Antibody variants against the doublecortin domain of human oxygen-regulated protein 1

This site on the doublecortin domain of human oxygen-regulated protein 1 mixes long, charged side chains with prolines and a tyrosine, and much of it lies in loops. Charged groups are costly to pull out of water, so a binder has to compensate for those it buries while fitting the nonpolar surface between them.

Target sequence: RSLVVFRNGDPKTRRAVLLSRRVTQSFEAFLQHLTEVMQRPVVKLYATDGRRVPSLQAVILSSGAVVAAGREPFKPGNYD

Starting antibody Fv: VH: QVQLQESGPGLVKPSETLSLTCTVSGFSASKEIIHWVRQAPGKGLEWLGVIDPDGDTLYNTPFTSRLTISVDTSKNQFSLKLSSVTAADTAVYYCARDKIYALDHWGQGTLVTVSS VL: EIVLTQSPDFQSVTPKEKVTITCRASQSVNKFLHWYQQKPDQSPKLLIKHTKTLESGIPSRFSGSGSGTDFTLTINSLEAEDAATYYCQQSFSSRLTFGQGTKLEIK

A model of the two together, with the target as the first chain:
């Protein structure tokens, strides 16, 4: 029920985020929550290999880590 | 050096589709984040939507069912289509580049009038 | 939706005076608040990005301050060419919003 969120382009910046019902009402609500957690715009999620994570279902089925980005493209890096 | 230029028909009949292009120079359309903003005569700025380098779009809530923003990277052009227009859609339409969360370059704007 | 409310809507000002324009957000936008100047029949021009950073080519008489929900644009010594409409805009949300605008005129 926990997710590690990395900042796109900065693998050293990471946050642990609990997947509660309050923040998973919709994908848009989740991205807004991540925006507040990361204190910068989060509008896209990627897997650590750069594959797009486009939905809550994809987050739930993920390996427990995502990369949070604004509108910029994925930046490769060593996301543990 | 960075330039954006909107173009379109100027006049559109009610219920039809408004179609605009934004031709960009000084950068590649494939690498940029472009917003569309409009301004009704004598009114303020209204954000319409955005397209990013991944091709993803997001539209302002009132326009979700009527608005399409797209890019043709081979022509270095962005496009906006707004369907089922009314007189309330009469405005100057701008495209603008997003650089690090701010709109640093704007086109000159193109007036679209919706009239019978 | 994050609503930005500017104050005042309109101000008639004397050259060389200090002018302040405020922008209040309905919820925190952190530092992602920007200011634009729009002269008659022109497109908007970015003045200040990220609350306080002057865009290249903008005169130093313009400054920005604030954080979270309350922001101010200041013109320290108004010049006649500063007659324009000023807009704040936030980009903290995925959907951008603008303030309603503040029109400055010269007395």
């Amino acid at each position: 029920r926990s997710l590690v969120v990395f900042r796109n382009g900065d693998p050293k910046t990471r946050r642990a985020v609990l997947l509660s019902r309050r923040v998973t009402q919709s994908f848009e609500a989740f991205l807004q929550h991540l925006t507040e957690v990361m204190q910068r715009p989060v509008v896209k999620l990627y897997a650590t290999d750069g594959r797009r994570v486009p939905s809550l279902q994809a987050v739930i089925l993920s390996s427990g880590a995502v990369v949070a980005a604004g509108r910029e493209p994925f930046k490769p890096g060593n996301y543990d | 050096q960075v330039q954006l230029q909107e173009s379109g028909p100027g006049l559109v009949k009610p219920s039809e589709t408004l179609s605009l292009t934004c031709t960009v120079s000084g950068f590649s359309a494939s690498k940029e984040i472009i917003h569309w903003v409009r301004q009704a005569p004598g009114k303020g700025l209204e954000w319409l939507g955005v397209i990013d380098p991944d091709g993803d779009t997001l539209y302002n809530t009132p326009f979700t069912s009527r608005l399409t923003i797209s890019v043709d990277t081979s022509k270095n052009q962005f496009s906006l289509k707004l369907s089922s227009v009314t007189a309330a859609d009469t405005a100057v339409y701008y495209c603008a580049r997003d650089k690090i969360y701010a709109l640093d370059h704007w086109g000159q704007g193109t007036l679209v009038t919706v009239s019978s | 939706e994050i609503v930005l409310t500017q104050s005042p809507d309109f101000q008639s000002v004397t050259p060389k005076e200090k002018v302040t324009i405020t922008c209040r957000a309905s919820q925190s936008v952190n530092k992602f608040l920007h200011w634009y100047q729009q002269k008659p029949d022109q497109s908007p021009k970015l003045l200040i990005k990220h609350t306080k950073t002057l865009e290249s080519g903008i005169p130093s008489r313009f400054s920005g301050s604030g954080s979270g929900t309350d922001f101010t644009l200041t013109i320290n010594s108004l010049e006649a060419e500063d007659a324009a409409t000023y807009y704040c805009q936030q980009s903290f949300s995925s959907r951008l919003t603008f303030g309603q605008g503040t029109k400055l005129e010269i007395k």

All structures and effects described here come from computation, and none has been measured experimentally. The prefixes H: and L: mark the binder's heavy and light chains, and target residues have no prefix. Numbering is sequential along each chain.

In the starting model, which is the first working design, CDR-H2 faces a basic patch. H:D52 forms salt bridges with K44 and R71, H:D54 with K44 and R52, and H:D56 with R52. H:I33 and H:V50 lie against R71, and H:Y101 against P41. On the light chain, L:F32 covers R40 and P41, while L:F92 meets T35, Q39 and R40.

Design 1 combines H:K31T, H:K99R and L:S91N, and predicted affinity decreases. Neither heavy-chain position holds a steady target contact before or after, and L:91 in CDR-L3 only grazes P41 with either side chain. H:Y101 gains packing against R40, so the contacts do not explain the decline.

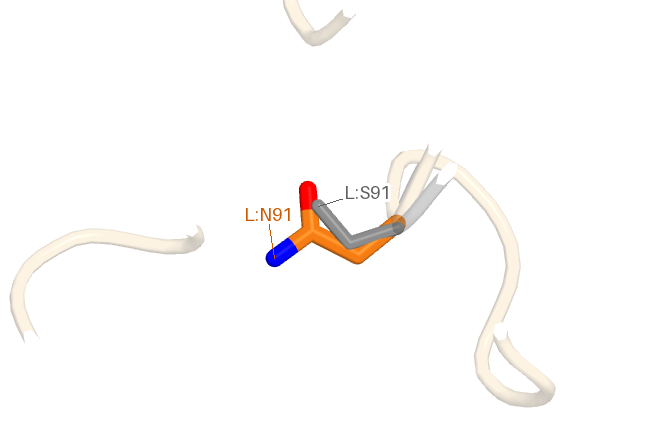
L:S91N, with the old side chain gray and the new one orange; target residues, blue in close-ups, are too distant to appear here. Each close-up shows one of several predicted models, with close polar atoms joined by dashes; the discussion ignores those that don't recur across predictions.

Design 2, with L:N30S, L:K52S and L:T53K, leaves predicted affinity about the same. Serine preserves the hydrogen bond from L:N30 in CDR-L1 to Q39, suggesting that either small polar residue serves. The CDR-L2 positions stay off the target, and L:R95 loses its salt bridge to E28. Nothing is carried forward.

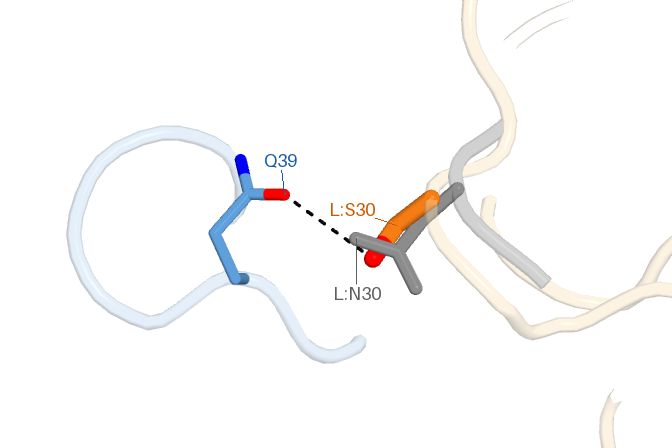
L:N30S beside target Q39.

Design 3 carries H:L58N, L:N30T and L:F32E and is a far poorer predicted binder. No reliable pose emerges, so its new contacts are unknown. H:L58 only brushes R71 in the working design, whereas L:N30 bonds to Q39 and L:F32 covers R40 and P41. Trading that ring for a charge is a plausible cause, though it is not isolated.

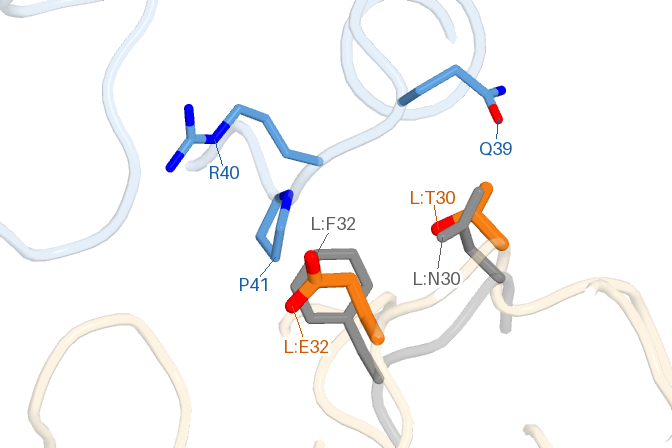
L:F32E and L:N30T with target Q39, R40 and P41.

Design 4 introduces H:D54E, H:G55K and L:T51A, a set predicted to stabilize the complex. H:E54 keeps the aspartate's salt bridges and its hydrogen bond to Y46, and adds packing against K44. H:D56 now also pairs with K44, while H:P53 leaves P73. The other substituted positions make no steady contact, so glutamate's longer reach may contribute, but credit belongs to the set. This becomes the working design.

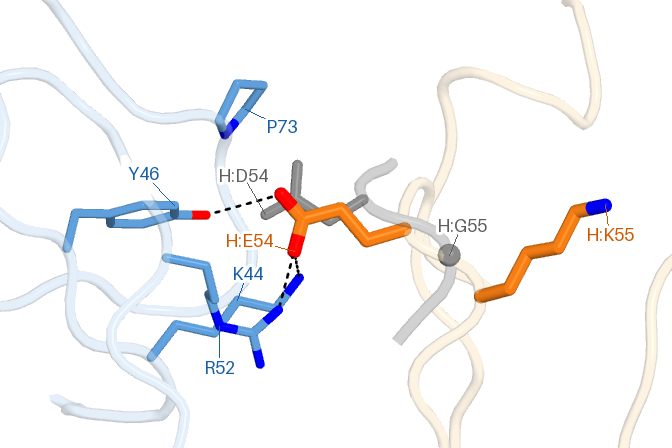
H:D54E and H:G55K with target K44, Y46, R52 and P73.

Design 5 makes H:E54D, H:K55R and H:I100K, with little change in predicted affinity. Aspartate here reproduces the glutamate's contacts, H:55 and H:100 remain unengaged, and H:P53 returns to P73. Charge at H:54 therefore seems more important than length. The working design stands.

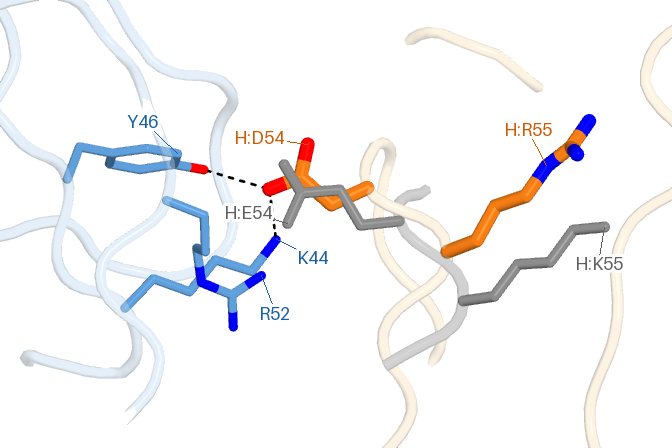
H:E54D and H:K55R with target K44, Y46 and R52.

In design 6, H:E54Y, L:S28Q and L:F32V are predicted to destabilize the complex greatly. The binder cannot be placed with confidence. L:S28 has only a marginal contact with Q39 to lose, but tyrosine cannot replace the salt bridges of H:E54, and valine offers R40 and P41 less surface than phenylalanine. Either loss could matter.

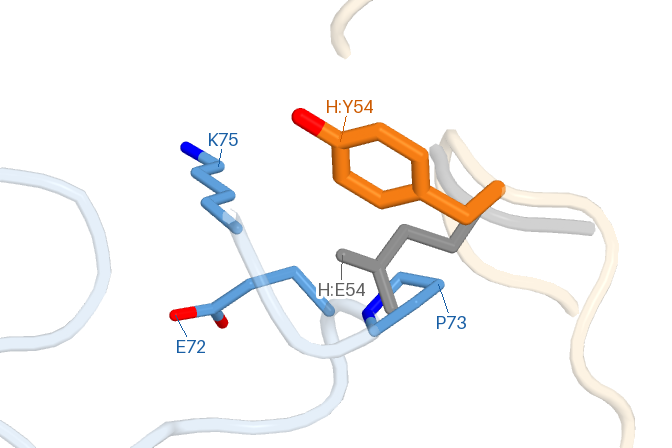
H:E54Y with target E72, P73 and K75, the old binder overlaid on the new pose.

Design 7 brings H:D52E, H:D56M and L:R95H, and predicted affinity decreases sharply. H:E52 retains the contacts with K44 and R71. However, H:M56 merely skims R52 where aspartate pairs with K44 and R52, and L:H95 gives up the E28 salt bridge. H:E54 also loses K44. Its new packing on Y46 and a backbone hydrogen bond between L:S94 and R71 apparently cannot offset the thinner charge network.

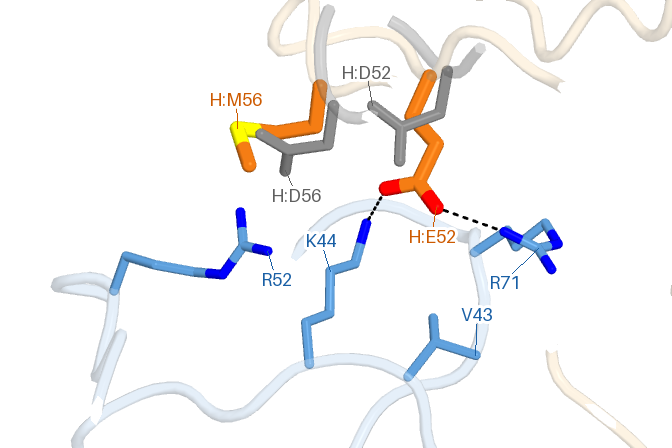
H:D52E and H:D56M with target V43, K44, R52 and R71.

Design 8 pairs H:K55G with L:F92W and is a comparable predicted binder. Tryptophan in CDR-L3 covers T35, Q39 and R40 just as phenylalanine does. H:55 stays out of contact, although K44 loses its packing with H:E54 and its salt bridge with H:D56. The pair is not kept.

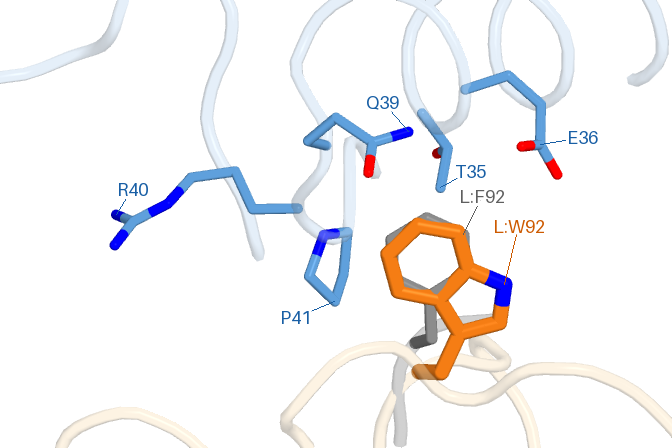
L:F92W with target T35, E36, Q39, R40 and P41.

Design 9 pairs H:D98E with L:F92W, and predicted affinity increases. The larger ring now extends to E36 on the target's helix. In CDR-H3, H:E98 just reaches R71, where aspartate has no steady contact, and H:Y101 gains a hydrogen bond to the P41 backbone. H:P53 settles against P73 and H:E54 against Y46, while H:D52 releases R71. Given design 8, the gain may depend on H:E98 or on retaining H:K55 alongside the tryptophan. Both substitutions enter the working design.

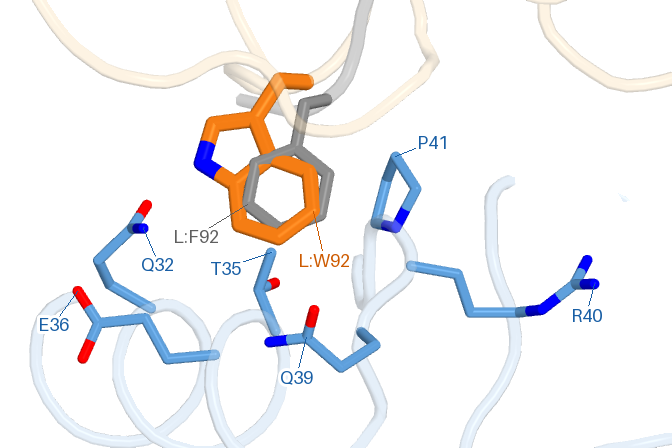
L:F92W with target Q32, T35, E36, Q39, R40 and P41.

With H:K55G, H:A102V and L:K52S, design 10 leaves the predicted stability of the complex essentially unchanged. None of these positions engages the target before or after. The H:E54 packing and H:D56 salt bridge at K44 disappear, as does the L:W92 contact with E36, so these look dispensable. The working design stays as it is.

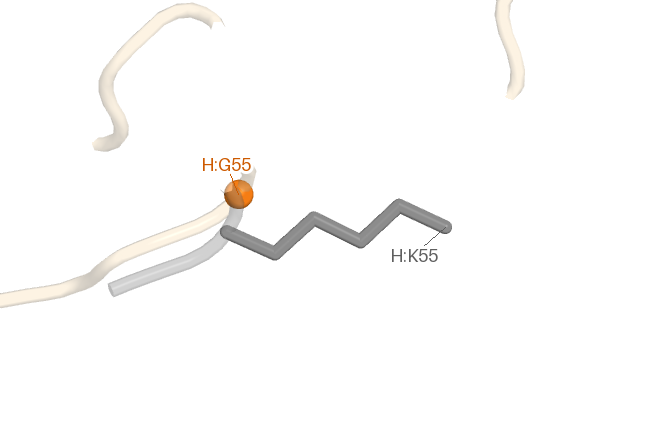
H:K55G, with no target residue near enough to draw.

Design 11 contains H:D52E, H:E98Q and L:W92E and is a much poorer predicted binder, with no trustworthy pose. Glutamate at L:92 replaces a broad ring lying across T35, E36, Q39 and R40, and might repel E36. Yet H:D52E, at a K44 salt bridge, also occurs in design 7, and H:E98Q removes a charge near R71, so the cause remains unresolved.

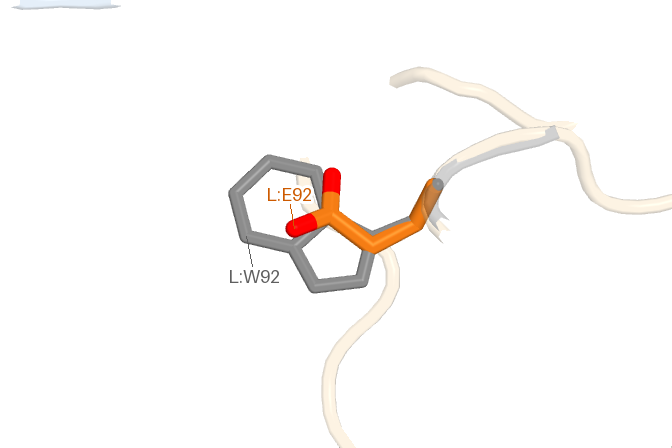
L:W92E, the old binder overlaid on the new pose, with no target residue near enough to draw.

Design 12 tests H:K55G and H:I100N, and predicted affinity holds about level. Neither the old nor the new residues contact the target steadily. The same K44 contacts lapse as in design 10, along with H:P53 against P73, at no evident cost. Neither substitution is retained.

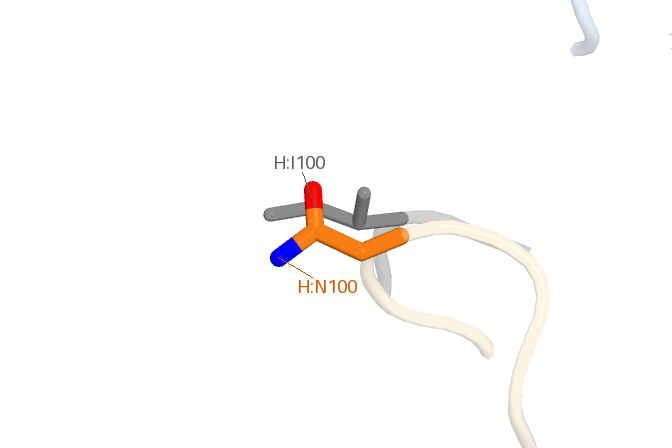
H:I100N, with no target residue within drawing distance.

In design 13, L:F32A and L:S94Y are predicted to destabilize the complex severely. Alanine loses the packing on R40 and P41, and heavy-chain packing on K44, G70 and P73 also falls away. L:Y94 keeps the backbone hydrogen bond with R71 and adds packing and a hydrogen bond to E28, while H:E98 gains a salt bridge to R71. As in designs 3 and 6, removing the L:F32 ring accompanies a large decline, which suggests that it outweighs these additions.

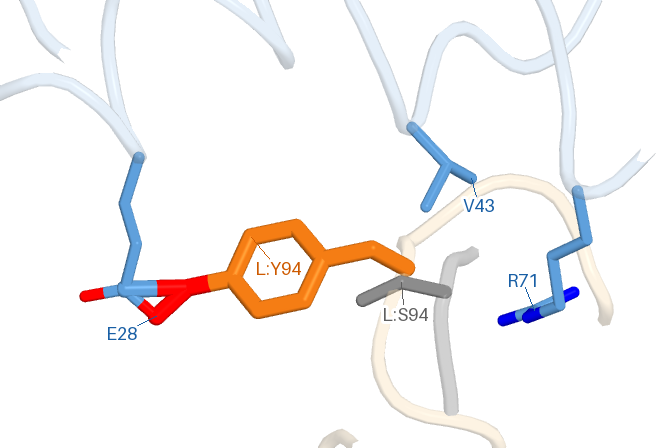
L:S94Y with target E28, V43 and R71.

Design 14, bearing H:E54K, L:S91M and L:S94Y, is a poorer predicted binder. Lysine at H:54 abandons K44, Y46 and R52 and rests on P73, consistent with repulsion from the basic patch. L:M91 gains packing and a backbone hydrogen bond at R71, and L:Y94 meets V43. Among other shifts, H:V50 leaves R71 and H:Y101 loses its hydrogen bond to P41. Charge reversal is the likeliest explanation, though it is not tested alone.

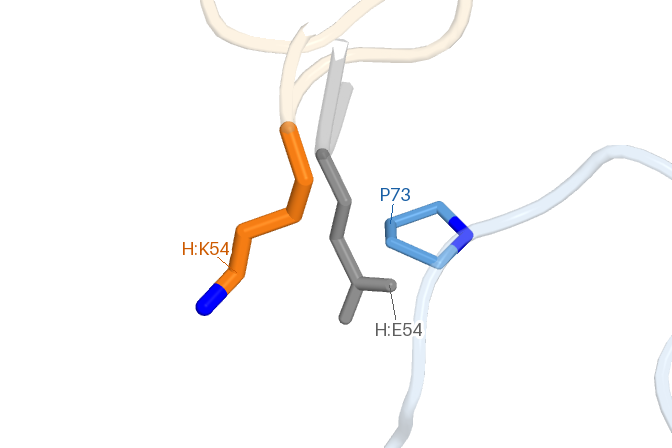
H:E54K with target P73, the old binder overlaid on the new pose.

Design 15 joins H:K55G, H:I100N and H:A102V, and predicted affinity increases slightly. None of these positions has a steady target contact in either form. H:E54 stops packing on K44, and the salt bridges from H:D56 to K44 and L:R95 to E28 are lost. The contacts do not account for the small gain, though an indirect effect on CDR-H3 shape is possible. The substitutions are carried forward.

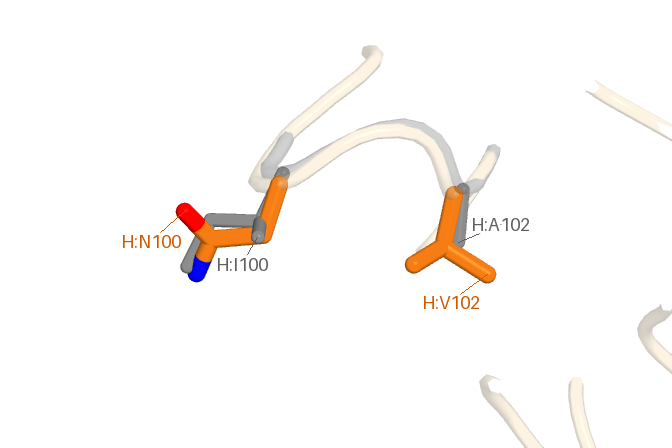
H:I100N and H:A102V, with no target residue close enough to show.

Design 15 is the best of the series and a far better predicted binder than the start, with a confidently modelled interface. It differs from the start by H:D54E, H:D98E, H:I100N, H:A102V, L:T51A and L:F92W.

Final sequence: VH: QVQLQESGPGLVKPSETLSLTCTVSGFSASKEIIHWVRQAPGKGLEWLGVIDPEGDTLYNTPFTSRLTISVDTSKNQFSLKLSSVTAADTAVYYCAREKNYVLDHWGQGTLVTVSS VL: EIVLTQSPDFQSVTPKEKVTITCRASQSVNKFLHWYQQKPDQSPKLLIKHAKTLESGIPSRFSGSGSGTDFTLTINSLEAEDAATYYCQQSWSSRLTFGQGTKLEIK

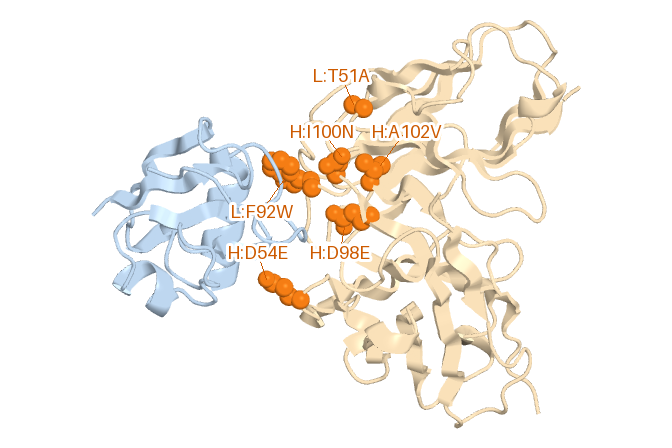
The whole final complex, with the target pale blue, the binder pale orange and side chains that differ from the start as orange spheres.

For this target, the predictions favor an acidic CDR-H2 facing K44 and R52: aspartate at H:52 and H:56, and glutamate or aspartate at H:54, which also hydrogen bonds to Y46. They favor aromatic cover over T35 and Q39 to P41, supplied by L:F32, H:Y101 and a large ring at L:92, with tryptophan there faring best alongside H:E98. H:I33 and H:V50 provide nonpolar packing against R71, L:S94 adds a backbone hydrogen bond to it, and a small polar residue at L:30 meets Q39.

The predictions disfavor designs that strip the ring from L:32 or L:92, or that put neutral or basic residues in place of the CDR-H2 acids, even when new contacts form elsewhere. Lengthening H:D52 also warrants caution. Because every design changes several residues at once, these preferences remain inferences from the series as a whole.